Antibody Fv variants against cold shock-like protein CspLA

Target, bacterial cold shock-like protein CspLA (residues written without a prefix): MNKGTVKWFNADKGFGFITGEDGNDVFAHFSAIQGEGFKSLDEGQAVTFDVEEGQRGLQASNIVKD

Starting Fv (heavy chain H: and light chain L:, each numbered sequentially): VH: QVQLQQSGPRLVRPSQTLSLTCAISGDSVTSLYYWWSWIRQSPSRGLEWLGRTLLLFLQYNDYAVSVKSRITVNPDTSRNQFTLQLNSVTPEDTALYYCARDQTRGEPRYSYFDYWGQGTLVTVSS VL: QSALTQPASVSGSPGQSITISCTGTSSDVDGYVGFSWYQQHPDKAPKVLLYETSKRPSGVSSRFSGSKSGNTASLTISGLQAEDQADYHCSSVIDDDIRVFGGGTKLTVL

The two are predicted to dock like this:
Amino acid sequence: MNKGTVKWFNADKGFGFITGEDGNDVFAHFSAIQGEGFKSLDEGQAVTFDVEEGQRGLQASNIVKD
Amino acid sequence: QVQLQQSGPRLVRPSQTLSLTCAISGDSVTSLYYWWSWIRQSPSRGLEWLGRTLLLFLQYNDYAVSVKSRITVNPDTSRNQFTLQLNSVTPEDTALYYCARDQTRGEPRYSYFDYWGQGTLVTVSS
Amino acid sequence: QSALTQPASVSGSPGQSITISCTGTSSDVDGYVGFSWYQQHPDKAPKVLLYETSKRPSGVSSRFSGSKSGNTASLTISGLQAEDQADYHCSSVIDDDIRVFGGGTKLTVL
Repeated sequence: MNKGTVKWFNADKGFGFITGEDGNDVFAHFSAIQGEGFKSLDEGQAVTFDVEEGQRGLQASNIVKD
Repeated sequence: QVQLQQSGPRLVRPSQTLSLTCAISGDSVTSLYYWWSWIRQSPSRGLEWLGRTLLLFLQYNDYAVSVKSRITVNPDTSRNQFTLQLNSVTPEDTALYYCARDQTRGEPRYSYFDYWGQGTLVTVSS
Repeated sequence: QSALTQPASVSGSPGQSITISCTGTSSDVDGYVGFSWYQQHPDKAPKVLLYETSKRPSGVSSRFSGSKSGNTASLTISGLQAEDQADYHCSSVIDDDIRVFGGGTKLTVL
């Protein structure tokens, strides 16, 4: 439901951050990336995702590459 | 308000293990936004970053090359703290040790230390 | 030897502007893209003054400014005041994972 752009992603460690259109940085783990194949993101890539808010911070789920 | 409170012994004998603890208040050691770092300061080498930890589902660590073979940094979720262990110390490890919060939400090449502990002077001597 | 070189000391008079340099020690290290600066008074922990080369955290005076050119960052303190007498440390990141500090600069306000 949310749209954003990958801020950075470390392929070796398997995580990074997405900047949502609302300006919030949201944590992105590789396991939240939907689809088959290699689970990674590229800086500047457009994505759609859901946001889960918890005590640890904002975390992305159901990340879909555009 | 985030505060980092350090504790640990101030005198360690050569060849023993230096162990320090940094208790976190106003934040969580499991935060998705921050790594947790140890930095030391000596007259001969100035400030020297030692290593850091990030606890997600797995524990991630980065260590300075100069201490990589001797250092361990661990989070402790039950006490909301993180620790430094530096093995096989020599008098050259005598320094003022700091813990710090490592802001990396931005691109990693722009990370910085926004909150620091009070410092613990550790002397390595017989 | 530190990966970042700072002058050992600088001095200035109240009201003057001074600049402290911080230079990467290898010309092939294109990774010196972001610098941070820390002020340290005697017997105190360092305090961040600037991050991302030129950005100030909330509560840091606009008298502190930063810039970079190539592998050299500069911290400029305008309107020098007695309380600015302290040690100043620069820091940057090498290879995304390794944090480094300069050797530090002692600022004396005369």

All structures and binding effects described here are computed predictions, not experimental measurements.

1. H:Y60F/H:T104M. In CDR-H2, H:Y60 lies against K13 and F15 and hydrogen-bonds to the K13 backbone, while H:T104 in CDR-H3 only grazes W8. Predicted affinity is higher than for the starting Fv, and this variant becomes the parent. H:F60 gives up the hydrogen bond but keeps the packing, and H:M104 reaches W8, F15 and F17. Covering these aromatic rings with a flexible, nonpolar side chain plausibly helps, although neither substitution is tested alone.

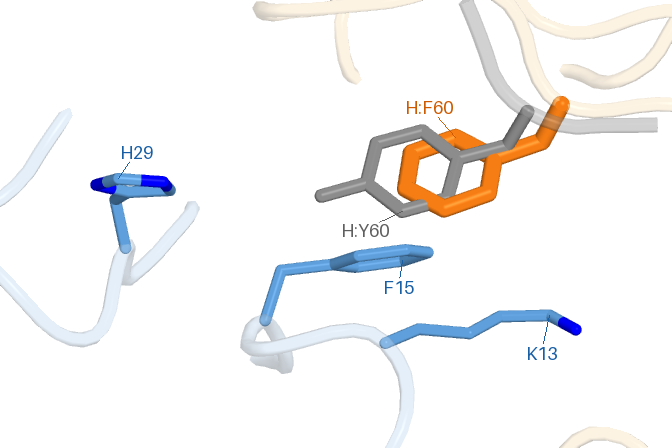
H:Y60F beside K13, F15 and H29, with the old side chain gray, the new one orange and target residues blue. Dashes in these pictures mark polar contacts in a single prediction; only those that persist from model to model count as bonds in the text.

2. H:L56A/H:M104R. H:L56 in CDR-H2 contacts F15 and F27, and H:M104 covers W8, F15 and F17. The pair is expected to hurt, so the parent stays. H:A56 keeps F27 and adds a backbone hydrogen bond to R56 but loses F15, while H:R104 makes no lasting contact. Poorer coverage of the aromatic surface is the likely cost.

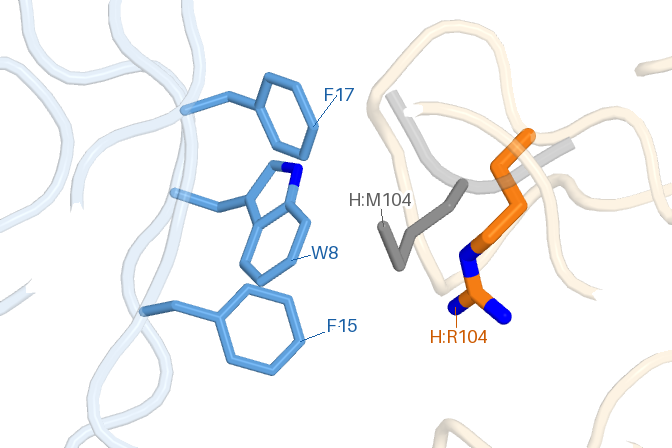
H:M104R with target W8, F15 and F17.

3. H:S31D/H:L32E. In CDR-H1, H:S31 brushes R56, while H:L32 rests on F27, R56 and G57 and shares a backbone hydrogen bond with R56. Predicted affinity is much lower. No reliable bound arrangement emerges, so new contacts cannot be assigned. One possible cause is the cost of stripping water from a carboxylate beside F27.

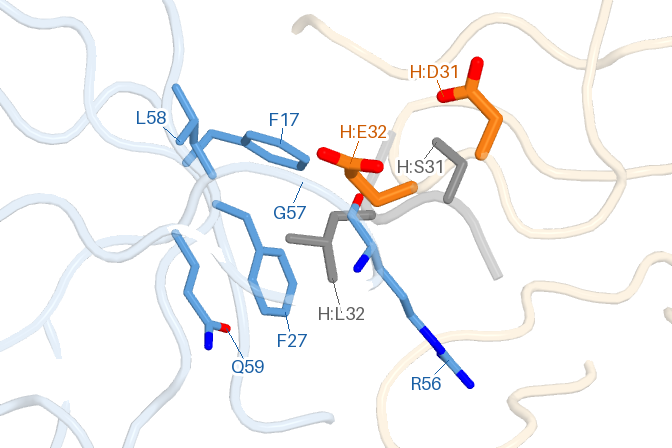
H:S31D/H:L32E with target F17, F27, R56, G57, L58 and Q59.

4. H:Q103D/L:T53N. Neither H:Q103 in CDR-H3 nor L:T53 in CDR-L2 touches the target consistently. The combination is predicted to be advantageous and becomes the parent. The new residues make no stable contact either, and H:M104 loses its packing on W8 while H:R105 loses a backbone hydrogen bond to K7. The contacts do not explain the gain.

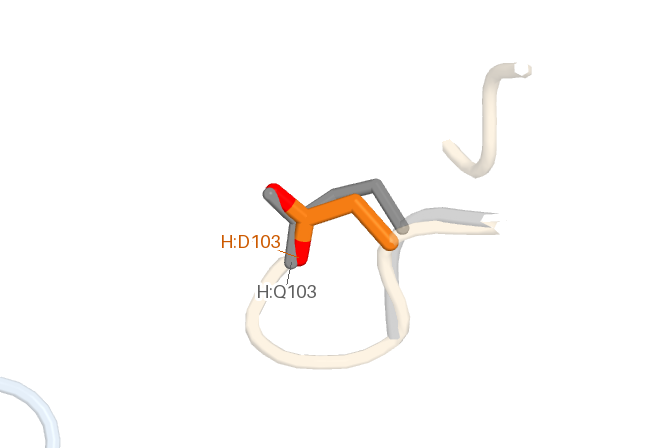
H:Q103D, with no target residue near enough to draw.

5. H:Y33H. This CDR-H1 tyrosine sits against F17 and G57 and hydrogen-bonds to the L58 backbone. Histidine lowers predicted affinity. It retains these contacts and also packs against L58, but H:L32 trades G57 for Q59, and H:F57 leaves F15. The smaller, more polar ring may support the surrounding packing less well.

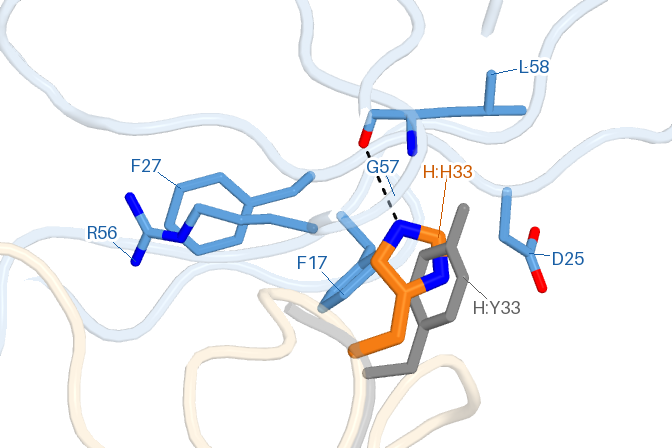
H:Y33H with target F17, D25, F27, R56, G57 and L58.

6. H:W35L/H:M104Q. H:W35 in CDR-H1 lightly touches K13, while H:M104 contacts F15 and F17 and bonds to W8 through its backbone. This variant is predicted to be severely damaging. H:Q104 preserves the methionine's contacts, but H:L35 has no lasting ones. H:L56 and H:F60 both leave F15, and H:L55 loses its backbone hydrogen bond to R56. A polar amide may suit the rings poorly, or the bulky tryptophan may brace CDR-H2; the two effects cannot be separated here.

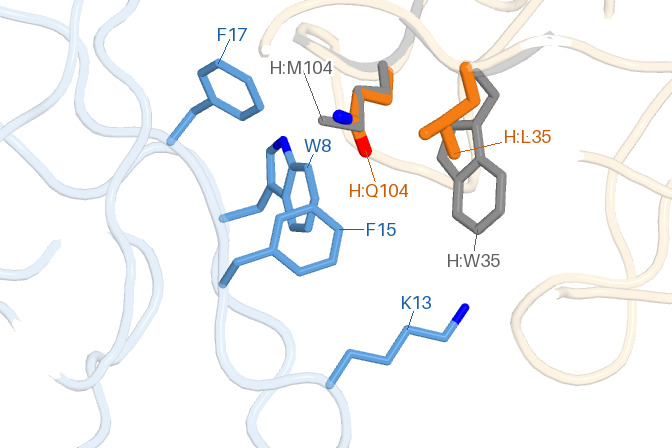
H:W35L/H:M104Q with target W8, K13, F15 and F17.

7. H:E107G. In CDR-H3, H:E107 holds its negative charge near that of E43. The substitution is expected to help and is carried into the new parent. H:G107 just reaches W8 and H:M104 regains its packing there, although H:G106 loses a backbone hydrogen bond to W8. Relief of charge repulsion is the simplest explanation, and glycine's flexibility may contribute.

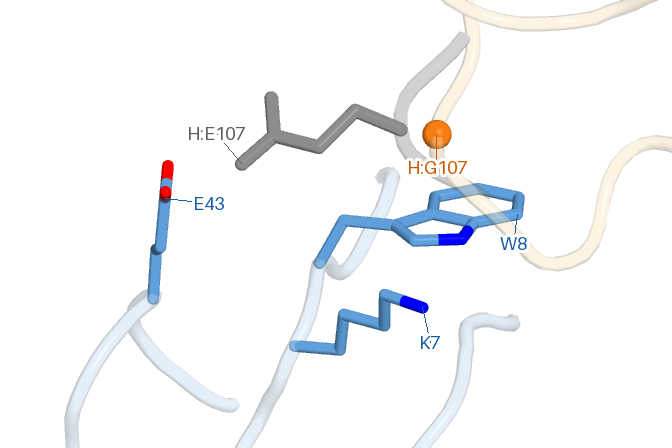
H:E107G with target K7, W8 and E43.

8. H:R105W/H:G106Q. In the same loop, H:R105 lies along F17 and D25 with a backbone hydrogen bond to W8, and H:G106 skims K7 and W8. Predicted affinity falls sharply. H:W105 keeps the arginine's contacts and adds a backbone bond to K7, and H:Q106 remains marginal, so the contacts offer no clear cause. Losing a positive charge near D25, or a glycine that lets the loop turn, could be responsible.

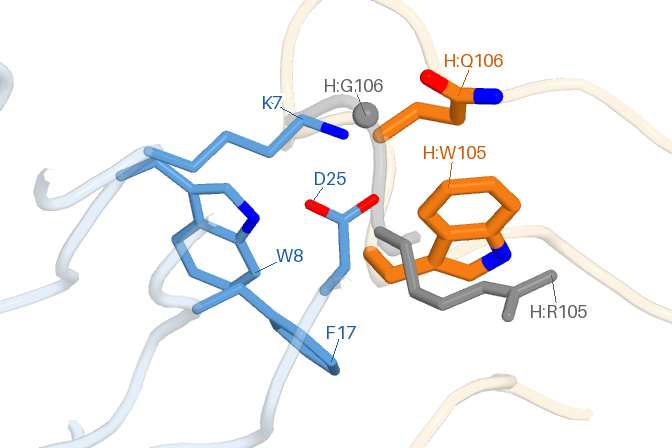
H:R105W/H:G106Q with target K7, W8, F17 and D25.

9. H:F57L. The CDR-H2 phenylalanine meets F15 and H29. Leucine is predicted to be tolerated, with no clear gain, so the parent is retained. H:L57 makes only a glancing contact with H29, which suggests that the ring's packing contributes little.

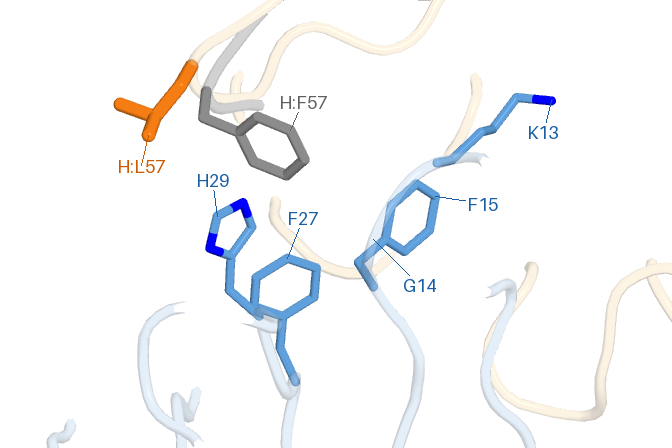
H:F57L with target K13, G14, F15, F27 and H29.

10. H:Y33Q/H:L55Y. H:Y33 engages F17, G57 and the L58 backbone, whereas H:L55 in CDR-H2 bonds to R56 through its main chain. Together the substitutions give lower predicted affinity. H:Y55 preserves its bond, but H:Q33 keeps only a faint contact with F17. Loss of the ring and hydrogen bond at H:33 is the likelier cause, though it is not isolated.

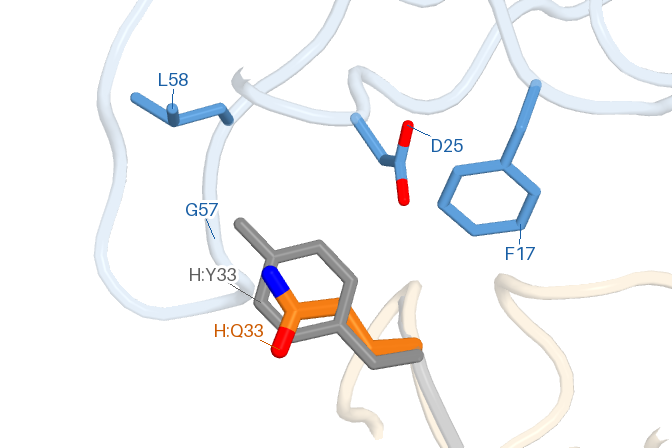
H:Y33Q with target F17, D25, G57 and L58.

11. H:S31R/H:L56V. H:S31 scarcely reaches R56, and H:L56 spans F15 and F27. Predicted affinity is essentially unchanged, and the parent stays. H:R31 lies against R56 and bonds to the Q55 backbone, while H:V56 keeps both rings and adds a backbone bond to R56. These gains may be offset as H:L32 leaves G57 and H:F57 leaves F15.

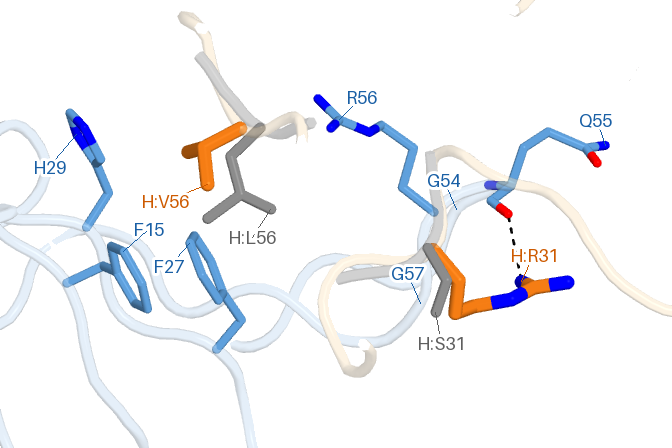
H:S31R/H:L56V with target F15, F27, Q55, R56 and their neighbors.

12. H:T30N/H:L32E. H:T30 in CDR-H1 meets R56 through packing and a backbone hydrogen bond, and H:L32 nestles among F27, R56, G57 and Q59. The pair is expected to hurt badly. H:N30 only grazes Q55. H:E32 stays on F27 and bonds to the backbone of Q55, R56 and G57, but its main-chain pairing with R56 disappears, as does the bond from H:Y33 to L58. The new polar contacts apparently cannot repay the disturbed fit of the loop.

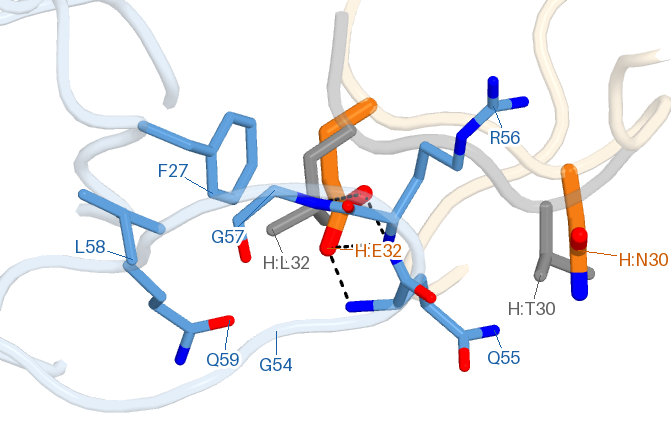
H:T30N/H:L32E with target F27 and the stretch from G54 to Q59.

13. H:L32S/H:Y33V. Between them, these neighbors cover F17, F27, R56, G57 and Q59 and bond to the R56 and L58 backbones. Predicted affinity is far below the parent's. H:S32 still touches F27 and hydrogen-bonds to R56, but H:V33 hardly reaches F17 and loses the L58 bond. Shrinking both side chains probably leaves too much nonpolar surface uncovered.

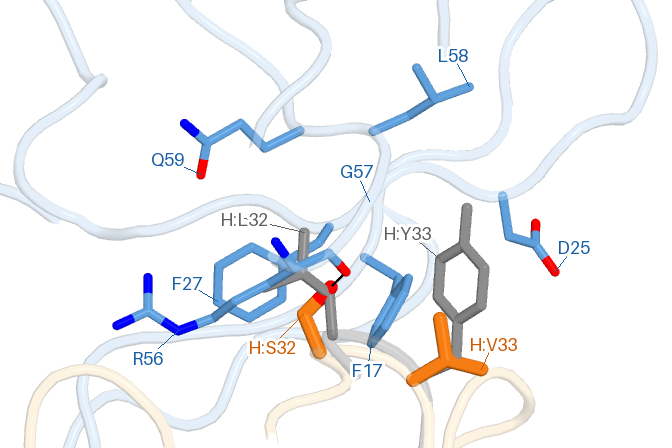
H:L32S/H:Y33V with target F17, D25, F27 and R56 to Q59.

14. H:T30D/H:L32R. Both parent residues contact R56, and H:L32 also touches F27, G57 and Q59. The variant is predicted to be damaging. H:D30 exchanges its backbone hydrogen bond for a salt bridge to R56. H:R32 stays against F27 and R56 and bonds to Q59, but brings its positive charge close to that of R56. Its long aliphatic stem may partly replace leucine, with the repulsion working against it.

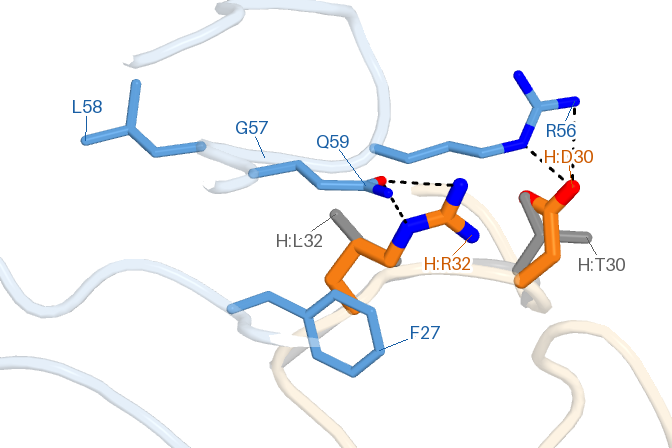
H:T30D/H:L32R with target F27 and R56 to Q59.

15. H:F57Y/H:F113L. H:F57 rests on F15 and H29, while H:F113 in CDR-H3 has no persistent target contact. The predicted effect is neutral, and neither substitution is kept. H:Y57 retains H29 and swaps F15 packing for a hydrogen bond to the K13 backbone, seemingly an even trade. H:L113 remains outside the interface.

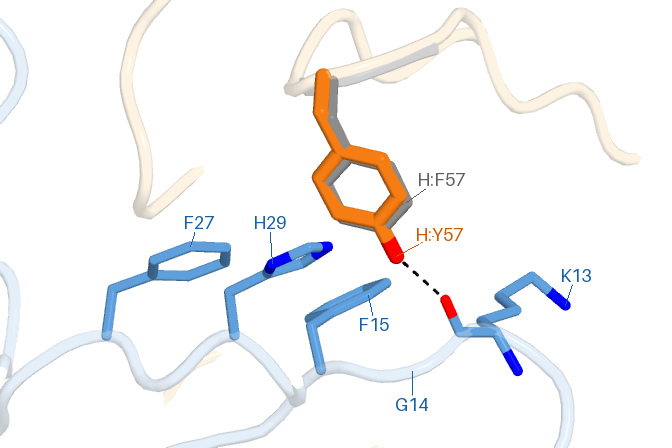
H:F57Y with target K13, G14, F15, F27 and H29.

16. H:F60E. The phenylalanine lies against K13 and F15. With glutamate, predicted affinity is lower. H:E60 forms a salt bridge with K13 but loses the ring's packing, and H:L32, H:W35 and H:F57 each lose a contact. An ion pair competing with water is probably worth less here than nonpolar contact.

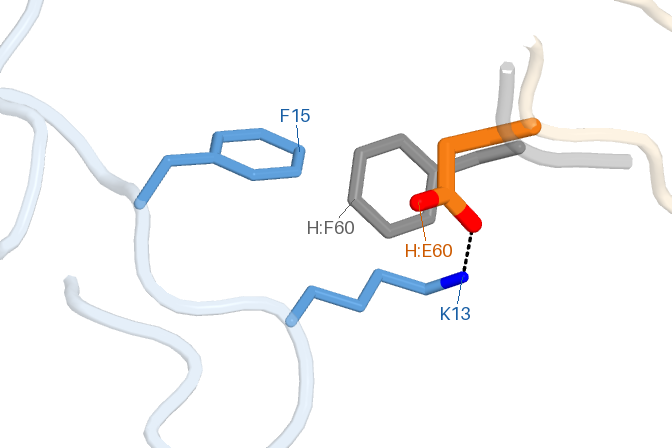
H:F60E with target K13 and F15.

17. H:T30Y/H:S31Y. H:T30 packs against R56 and bonds to it through the backbone, while H:S31 only brushes it. Two tyrosines are expected to hurt. H:Y30 keeps both interactions and H:Y31 spreads over Q55, R56 and G57, but H:L32 and H:Y33 both lose G57. The added bulk may displace these better-placed neighbors.

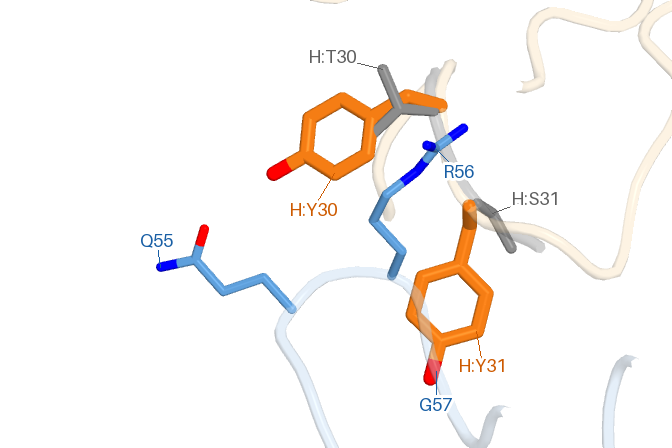
H:T30Y/H:S31Y with target Q55, R56 and G57.

18. H:P108M. This CDR-H3 proline sits on W8. Predicted affinity stays about level, so the parent stands. H:M108 touches both W8 and K13, and framework residue H:D62 gains a salt bridge to K13. Meanwhile H:F57 leaves F15 and H:R105 leaves D25, which may cancel the gains.

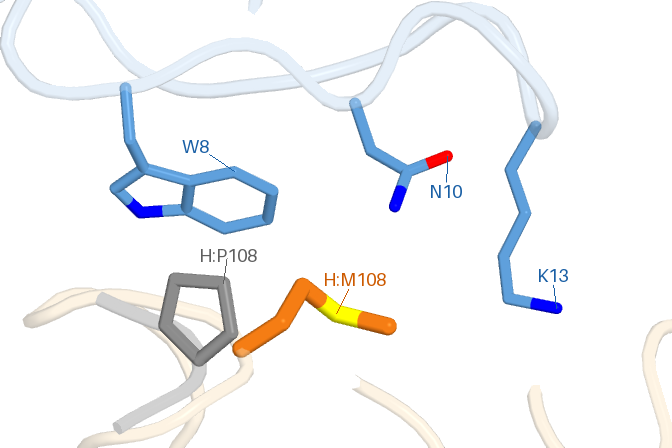
H:P108M with target W8, N10 and K13.

The best design overall is variant 7, which carries H:Y60F/H:Q103D/H:T104M/H:E107G/L:T53N. Its interface is modelled with confidence, and its predicted affinity is much higher than that of the starting Fv.

Final sequence: VH: QVQLQQSGPRLVRPSQTLSLTCAISGDSVTSLYYWWSWIRQSPSRGLEWLGRTLLLFLQFNDYAVSVKSRITVNPDTSRNQFTLQLNSVTPEDTALYYCARDDMRGGPRYSYFDYWGQGTLVTVSS VL: QSALTQPASVSGSPGQSITISCTGTSSDVDGYVGFSWYQQHPDKAPKVLLYENSKRPSGVSSRFSGSKSGNTASLTISGLQAEDQADYHCSSVIDDDIRVFGGGTKLTVL

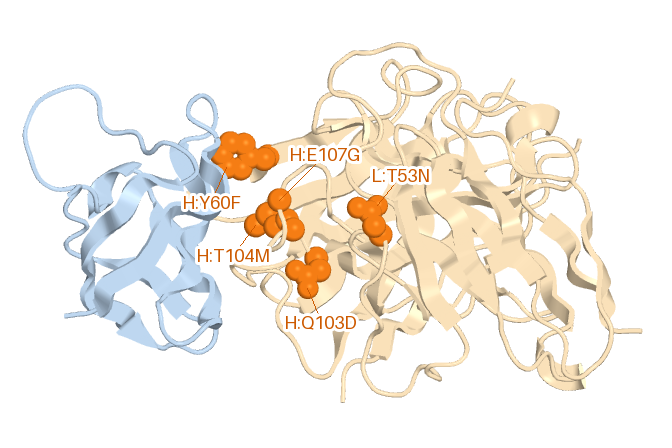
The final complex, with the target pale blue, the binder pale orange and side chains that differ from the start as orange spheres.

The predictions favor a binder that covers the target's aromatic strand residues W8, F15, F17 and F27 with nonpolar side chains, here all from the heavy chain. That means leucine at H:32, tyrosine at H:33, leucine or valine at H:56, an aromatic ring at H:60 and methionine at H:104. Hydrogen bonds involving backbone atoms secure this packing at W8, R56 and L58. H:T30, H:W35, H:R105 and H:G106 are best retained, though the evidence comes only from paired substitutions. Glycine is favored over glutamate at H:107, while H:57 accepts leucine or tyrosine and H:108 accepts methionine.

The predictions argue against negative charge near E43, charged or smaller polar replacements over the aromatic surface, and bulky rings at both H:30 and H:31. In these models, a new salt bridge or hydrogen bond does not make up for lost packing at the central positions.